The binder covers a largely helical face of MraZ, a transcriptional regulator from Mycobacteriales. This surface mixes small and hydrophobic side chains with charged ones and extends onto neighboring strands. The binder is a 64-residue miniprotein that meets it with two helices.

Target sequence: MFFGTFTPKLDDKGRLTLPAKFREELGEGLMVVKGQDRSLAVYPKAEFLVRAKKAAEASRTNPKARAFVRNLAASADEQNLDSQGRISVSVMHRDYAGLTKECVVIGNVDFIEIWDAESWADYSAEHEEDFSDGDDEVLATFL

Starting binder sequence: SKEEIKEEIRRALRELQEMQEDVFELMAEAEEAGSDPERERQYEEILFSLIRMASSLQRLLAAL

Folding the sequences together gives this model.
């Protein structure tokens, strides 16, 4: 499982060093895909398959699930970490997420998100009040 | 020409995307039908092969 926030830098070749604590679960291979809110998602291969199968099952009756399957097919990039724990972020993915040199890497329990640092700051500022003003009933469900 | 090569690569990428979508559909059908594990492994192997081919072509396209 993936938790925490880290601020790595994208190098001149488009590579990003992932936090050491995230590397063990990615040792069998990983998938980089377009994520929500103009972020990137990084999945262990096993988790990618679980989500892809669920989305494919739902896609027959759910247009949003069909769009999700098409996003996976259009953007999935299979990789292994290199010897220094880096992934290569393709031009397509860097353009989609607006990545510059300063990035933010976030654990999201079963996968990792990669954000441009300014985009993450903007997203966090906009949504901080949503969490703070959350319904007590909804929060009790998760806390 | 370089533009003709790029267009051929883009066409191949579109075909690979369609093949990936077809394999996802086959995987969904197999999951609903309770297919044996060997068939599921075969679909998974095909899917990742298609993904790797698409990734290789995207890298070539970016280099041209």
């Amino acid at each position: 499982m993936f938790f925490g926030t880290f601020t790595p830098k994208l190098d001149d070749k488009g590579r990003l060093t992932l936090p050491a604590k995230f590397r063990e679960e990615l040792g069998e291979g990983l998938m980089v895909v377009k994520g929500q809110d103009r972020s990137l998602a990084v999945y262990p291969k096993a988790e990618f398959l679980v989500r892809a199968k669920k989305a494919a099952e739902a896609s027959r009756t759910n247009p949003k699930a069909r769009a999700f399957v098409r996003n996976l097919a259009a953007s999935a990039d299979e990789q292994n970490l290199d010897s220094q724990g880096r992934i290569s972020v393709s031009v397509m993915h860097r353009d989609y997420a607006g990545l510059t040199k300063e990035c933010v890497v976030i654990g999201n329990v079963d996968f990792i998100e990669i954000w441009d640092a300014e985009s993450w700051a903007d997203y966090s500022a906009e949504h901080e009040e949503d969490f703070s003003d959350g319904d007590d009933e909804v929060l009790a469900t998760f806390l | 020409s370089k533009e003709e090569i790029k267009e051929e690569i883009r066409r191949a990428l579109r075909e690979l995307q369609e093949m990936q979508e077809d394999v996802f559909e086959l995987m969904a059908e197999a999951e609903e039908a309770g297919s044996d594990p060997e068939r599921e492994r075969q679909y998974e192997e095909i899917l990742f092969s298609l993904i790797r081919m698409a990734s290789s072509l995207q890298r070539l396209l970016a280099a041209l």

All structures here are computed rather than measured, and each change in binding reflects how a structure prediction model rates that variant's interface. Every design is made from, and compared with, the best design so far, initially the starting sequence. Mutated positions always belong to the binder.

## Design 1: position 44

With E to W at position 44, computed binding goes down. The original glutamate, on helix 2, lies against target L49 and forms a salt bridge with target K53. The variant yields no reliable bound structure, so any explanation is tentative, but the large indole ring may not fit here. E44 stays.

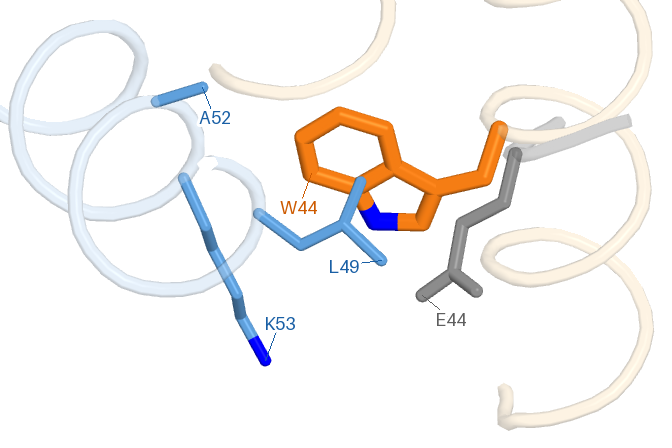
E to W at position 44 near target L49, A52 and K53, with the old side chain gray, the new one orange and target residues blue. These views use one predicted model apiece and draw its polar contacts as dashes; the text follows the consensus of the predictions, so the two can differ.

## Design 2: position 29

E to D at position 29 leaves computed binding about the same. Both acids form a salt bridge from helix 1 to target R60, so the shorter side chain apparently suffices. The mutation is not kept.

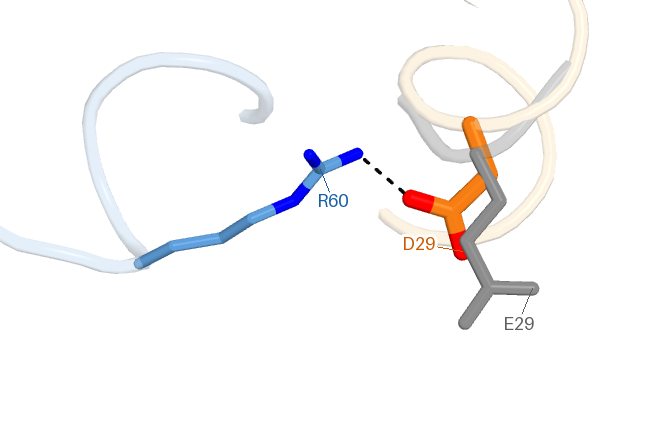
E to D at position 29, beside target R60.

## Design 3: positions 20 and 48

Combining Q to S at position 20 with F to H at position 48 is computed to be unfavorable. Binder Q20 rests on target A73, while binder F48 sits among target M31, K45, F48, L49 and E78. The model cannot place the variant confidently. Serine's shorter reach or histidine's polarity in a largely hydrophobic site could be responsible, and both mutations are dropped.

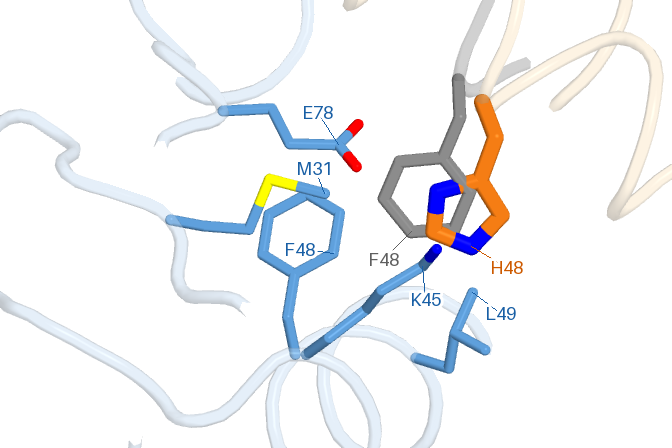
F to H at position 48, among target M31, K45, F48, L49 and E78.

## Design 4: positions 25 and 52

E to D at position 25, together with R to F at position 52, comes out behind in the prediction. The original residues form salt bridges, binder E25 with target R60 and binder R52 with target E78, and no dependable complex emerges once they are replaced. Phenylalanine cannot pair with an acid, a plausible cost, although the two mutations cannot be separated. Neither is kept.

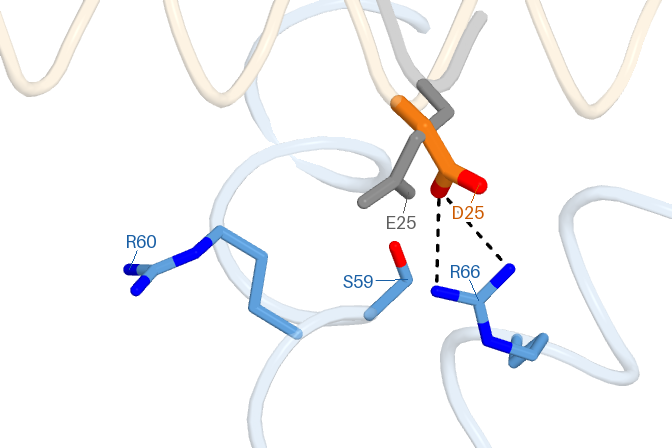
E to D at position 25, near target S59, R60 and R66.

## Design 5: position 24

F to I at position 24 sends computed binding sharply up. The phenylalanine on helix 1 contacts target F48, A52, V69 and A73, whereas isoleucine touches only A52 and V69. Elsewhere, binder A28 and E31 come to rest on target K53, while A28 leaves target E57 and binder E44 loses its salt bridge to K53. A compact, branched side chain may let the helix settle better, despite touching fewer residues. This becomes the best design so far.

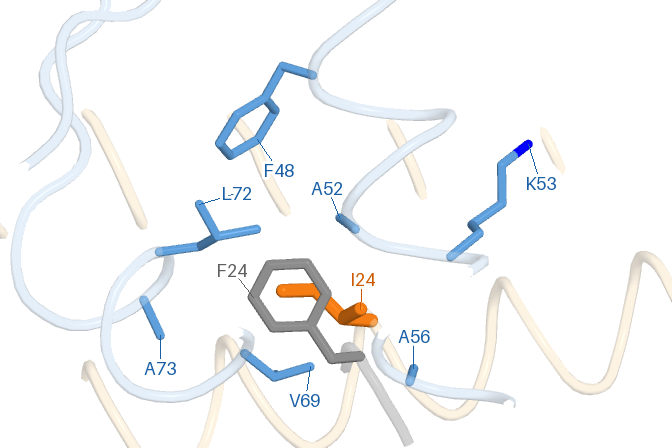
F to I at position 24, with target F48, A52, V69 and A73 among the surrounding residues.

## Design 6: positions 21 and 58

The design with E to D at position 21 and Q to M at position 58 is much less likely to bind, by the model. Binder E21 lies across target V69 and R70, but aspartate only grazes R70. Methionine preserves glutamine's contact with target M92. Binder Q17 also loses target A73, and binder S55 shifts its hydrogen bond from target D77 to the backbone of A76. Lost packing along helix 1 is a possible cause, and both mutations are discarded.

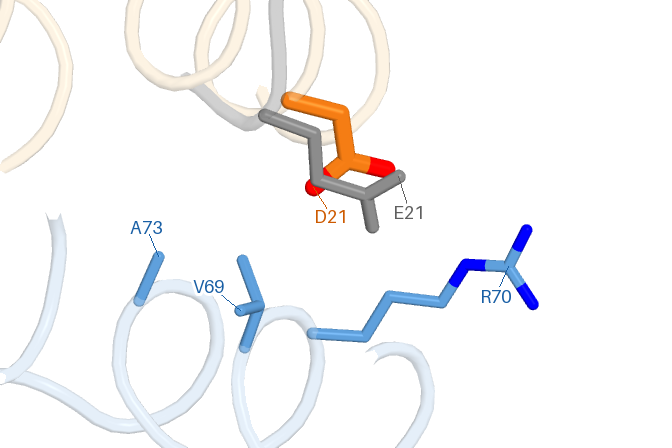
E to D at position 21, near target V69, R70 and A73.

## Design 7: positions 31 and 47

Computed binding falls with E to L at position 31 and L to F at position 47. Leucine still touches target K53 but cannot retain binder E31's salt bridge to it, and binder M27 and A28 lose contact with that lysine. The new F47 packs against target F48, which L47 only brushed. That gain may not offset the disruption around K53. Neither mutation carries forward.

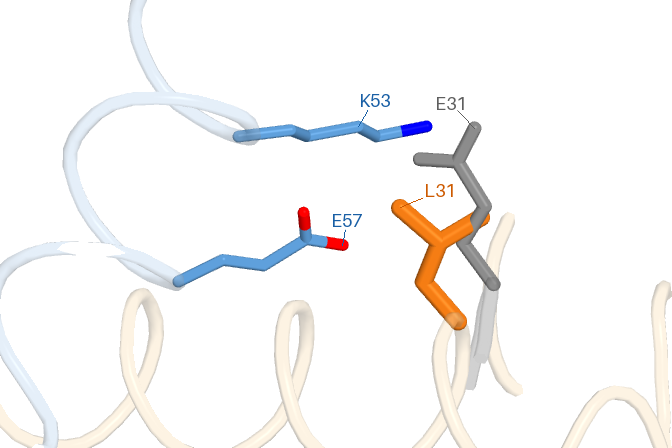
E to L at position 31, beside target K53 and E57.

## Design 8: positions 20 and 58

Q to M at position 20 plus Q to R at position 58 comes out ahead in the prediction. Methionine offers target A73 a less polar partner than glutamine. Arginine keeps the contact with target M92 and adds a hydrogen bond to the backbone of target A74, as suits a long donor side chain. Either could contribute, and both enter the best design so far.

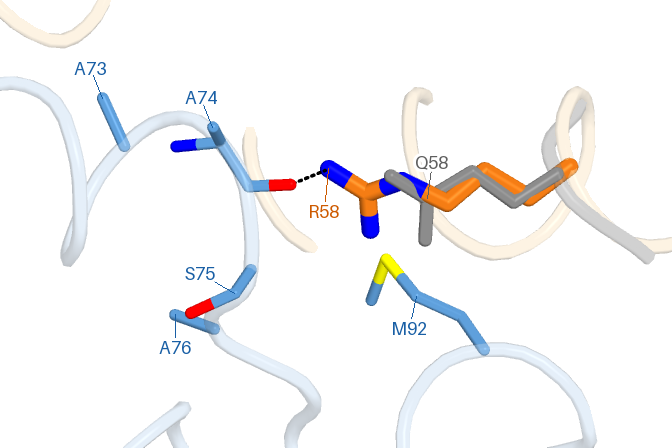
Q to R at position 58, near target A73, A74, S75, A76 and M92.

## Design 9: position 17

The model sees essentially no change in binding from Q to V at position 17. Both residues cover target A73 and A74, so added hydrophobicity seems to offer little at this spot on helix 1. Q17 remains.

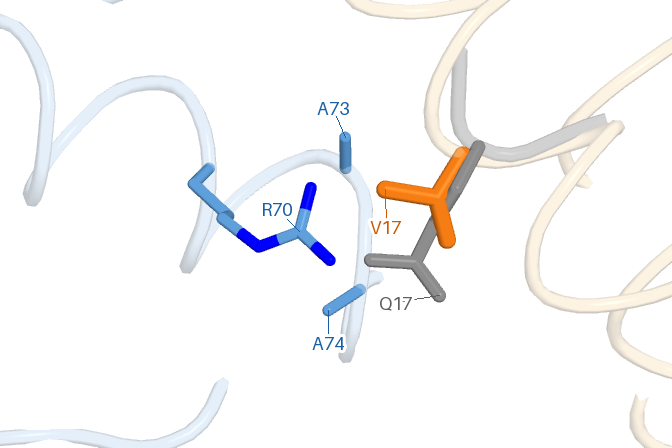
Q to V at position 17, near target R70, A73 and A74.

## Design 10: positions 31 and 48

E to P at position 31 with F to I at position 48 is expected to give a weaker binder. Proline touches target K53 without the salt bridge and may distort helix 1. Isoleucine keeps target M31 and K45 but loses target F48 and L49, suggesting that it underfills the site. Either loss could explain the result, and the pair is set aside.

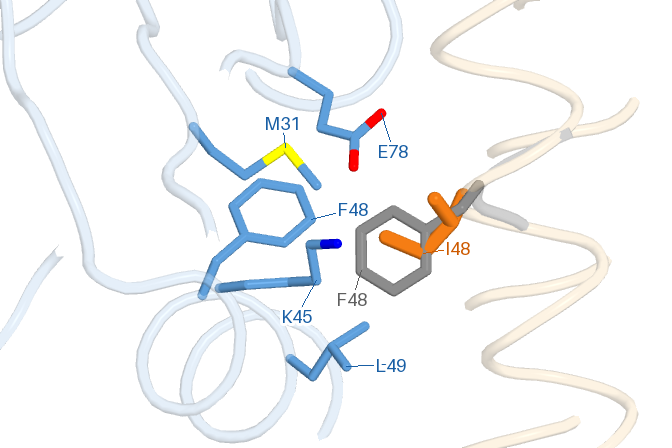
F to I at position 48, among target M31, K45, F48, L49 and E78.

## Design 11: positions 24 and 31

I to L at position 24 and E to F at position 31 together lower computed binding. Leucine retains target A52 but loses V69, so the branching of the side chain may matter. Phenylalanine makes no lasting target contact, and although binder E44 regains its salt bridge to target K53, the one from position 31 is gone. Neither mutation is adopted.

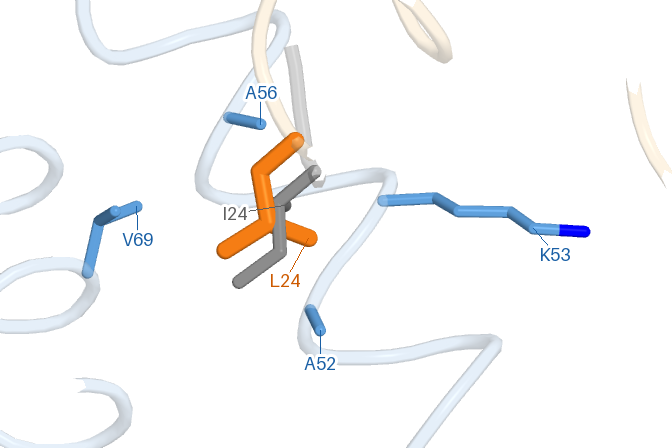
I to L at position 24, near target A52, K53, A56 and V69.

## Design 12: position 21

On its own, E to D at position 21 is computed to be strongly unfavorable. Glutamate packs against target R70, whereas aspartate has no persistent target contact, and binder S55 again bonds to the backbone of target A76. Since the charge is unchanged, length appears to be what counts. This mutation could also account for the drop in design 6. E21 stays.

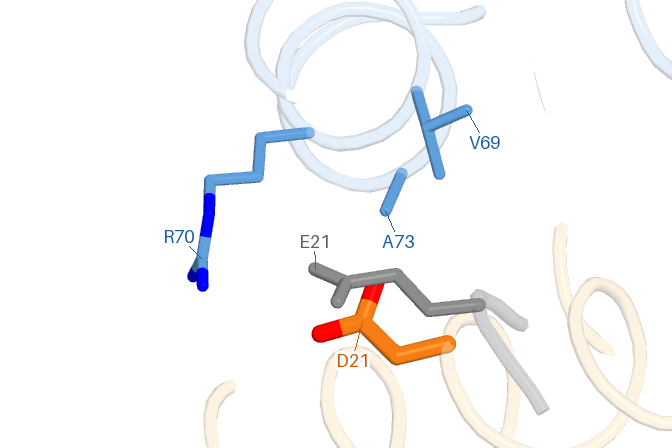
E to D at position 21, beside target V69, R70 and A73.

## Design 13: position 32

E to K at position 32 makes little difference to computed binding. The glutamate forms a salt bridge with target R60 but also sits against the like-charged target E57. Lysine gives up both interactions and only skims E57, so the lost attraction and relieved repulsion may cancel. It is not kept.

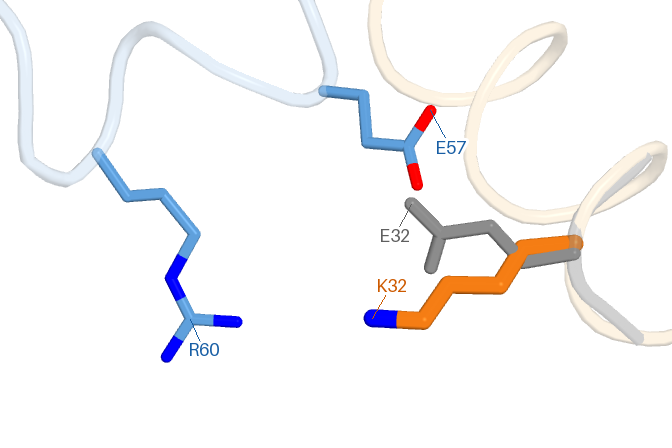
E to K at position 32, near target E57 and R60.

## Design 14: positions 25 and 29

Computed binding holds about level after E to G at position 25 and E to A at position 29. Glycine forfeits the salt bridge to target R60 and scarcely reaches target A56, while alanine loses a marginal R60 contact. These acids look dispensable, which points toward position 52 as the likelier problem in design 4. The best design so far is unchanged.

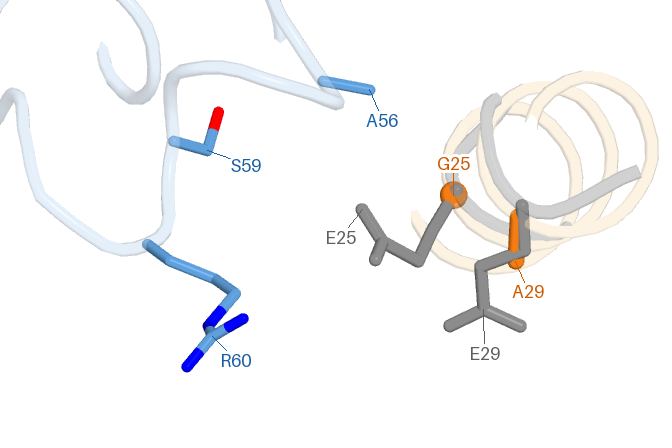
E to G at position 25 and E to A at position 29, near target A56, S59 and R60.

## Design 15: position 32

E to R at position 32 is computed to be roughly neutral. Arginine forms a salt bridge with target E57 but lies near the positive target R60, reversing glutamate's situation. Each charge thus meets one attractive and one repulsive neighbor, which may explain the tie. E32 is retained.

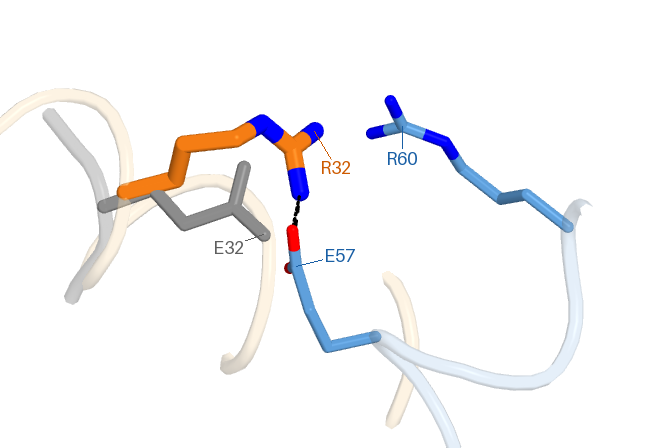
E to R at position 32, near target E57 and R60.

## Design 16: positions 16 and 27

L to T at position 16 with M to L at position 27 finishes about even in the prediction. Neither residue at position 16 holds a target contact, and leucine at 27 lies against target K53 just as methionine does. With the interface so little altered, neither mutation is taken forward.

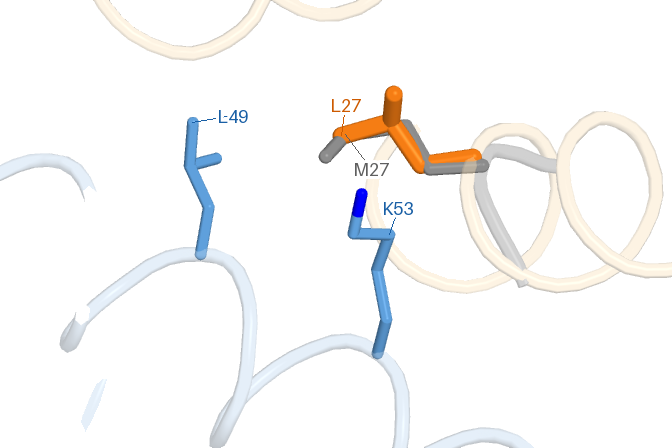
M to L at position 27, near target L49 and K53.

## Design 17: positions 17 and 27

With Q to E at position 17 and M to L at position 27, computed binding goes up. E17 still covers target A73 and A74, and L27 still meets target K53. The gains lie elsewhere: binder E40 and E44 form salt bridges with K53, and binder R58 adds a hydrogen bond to the backbone of target A73. Design 16 hints that E17 matters more than L27, but it is not tested alone, and its own contacts do not explain the gain. Both are kept.

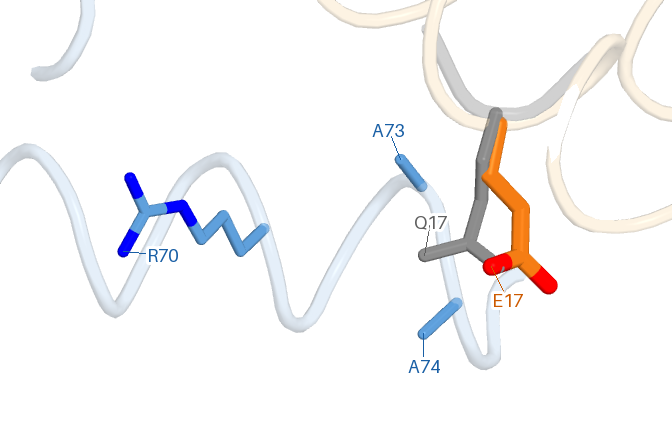
Q to E at position 17, near target R70, A73 and A74.

## What the predictions favor

Design 17 is the best overall, carrying E17, M20, I24, L27 and R58. Its interface is modelled with confidence, and it is expected to be a much stronger binder than the starting sequence.

Final binder sequence: SKEEIKEEIRRALRELEEMMEDVIELLAEAEEAGSDPERERQYEEILFSLIRMASSLRRLLAAL

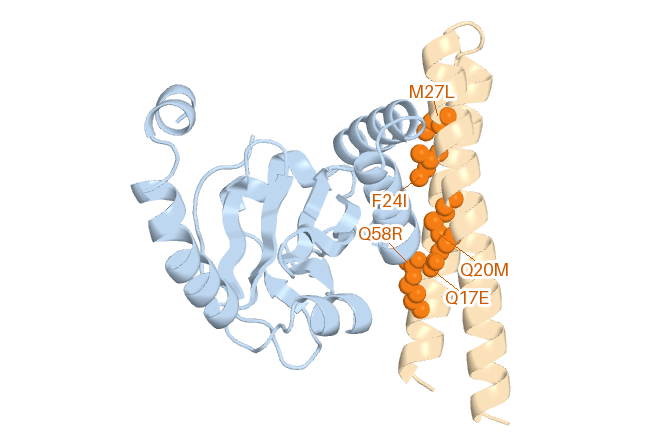
The final complex, with the target pale blue, the binder pale orange and side chains that differ from the start as orange spheres.

On helix 1, the predictions most clearly favor a compact isoleucine at position 24, against target A52 and V69, and a full-length glutamate at 21, against target V69 and R70. Phenylalanine at 24 and aspartate at 21 are the clearest things to avoid. E17 and M20 cover the patch around target A73, though each arrives with a second mutation.

On helix 2, the favored arrangement has phenylalanine at 48 among target M31, F48 and L49, arginine at 52 paired with target E78, and arginine at 58 bonding to the target backbone at A73, A74 and A76. Support for these comes from paired mutations. Binder I51 and S55 also contact the target but are never varied.

Target K53 appears to prefer acidic partners, supplied by binder E31, E40 and E44. Tryptophan at 44 lowers computed binding, as does every paired design that replaces E31 with a nonpolar residue. By contrast, binder positions 25, 29 and 32 tolerate the loss of their contacts with target R60, so the predictions give little reason to pursue salt bridges at that edge.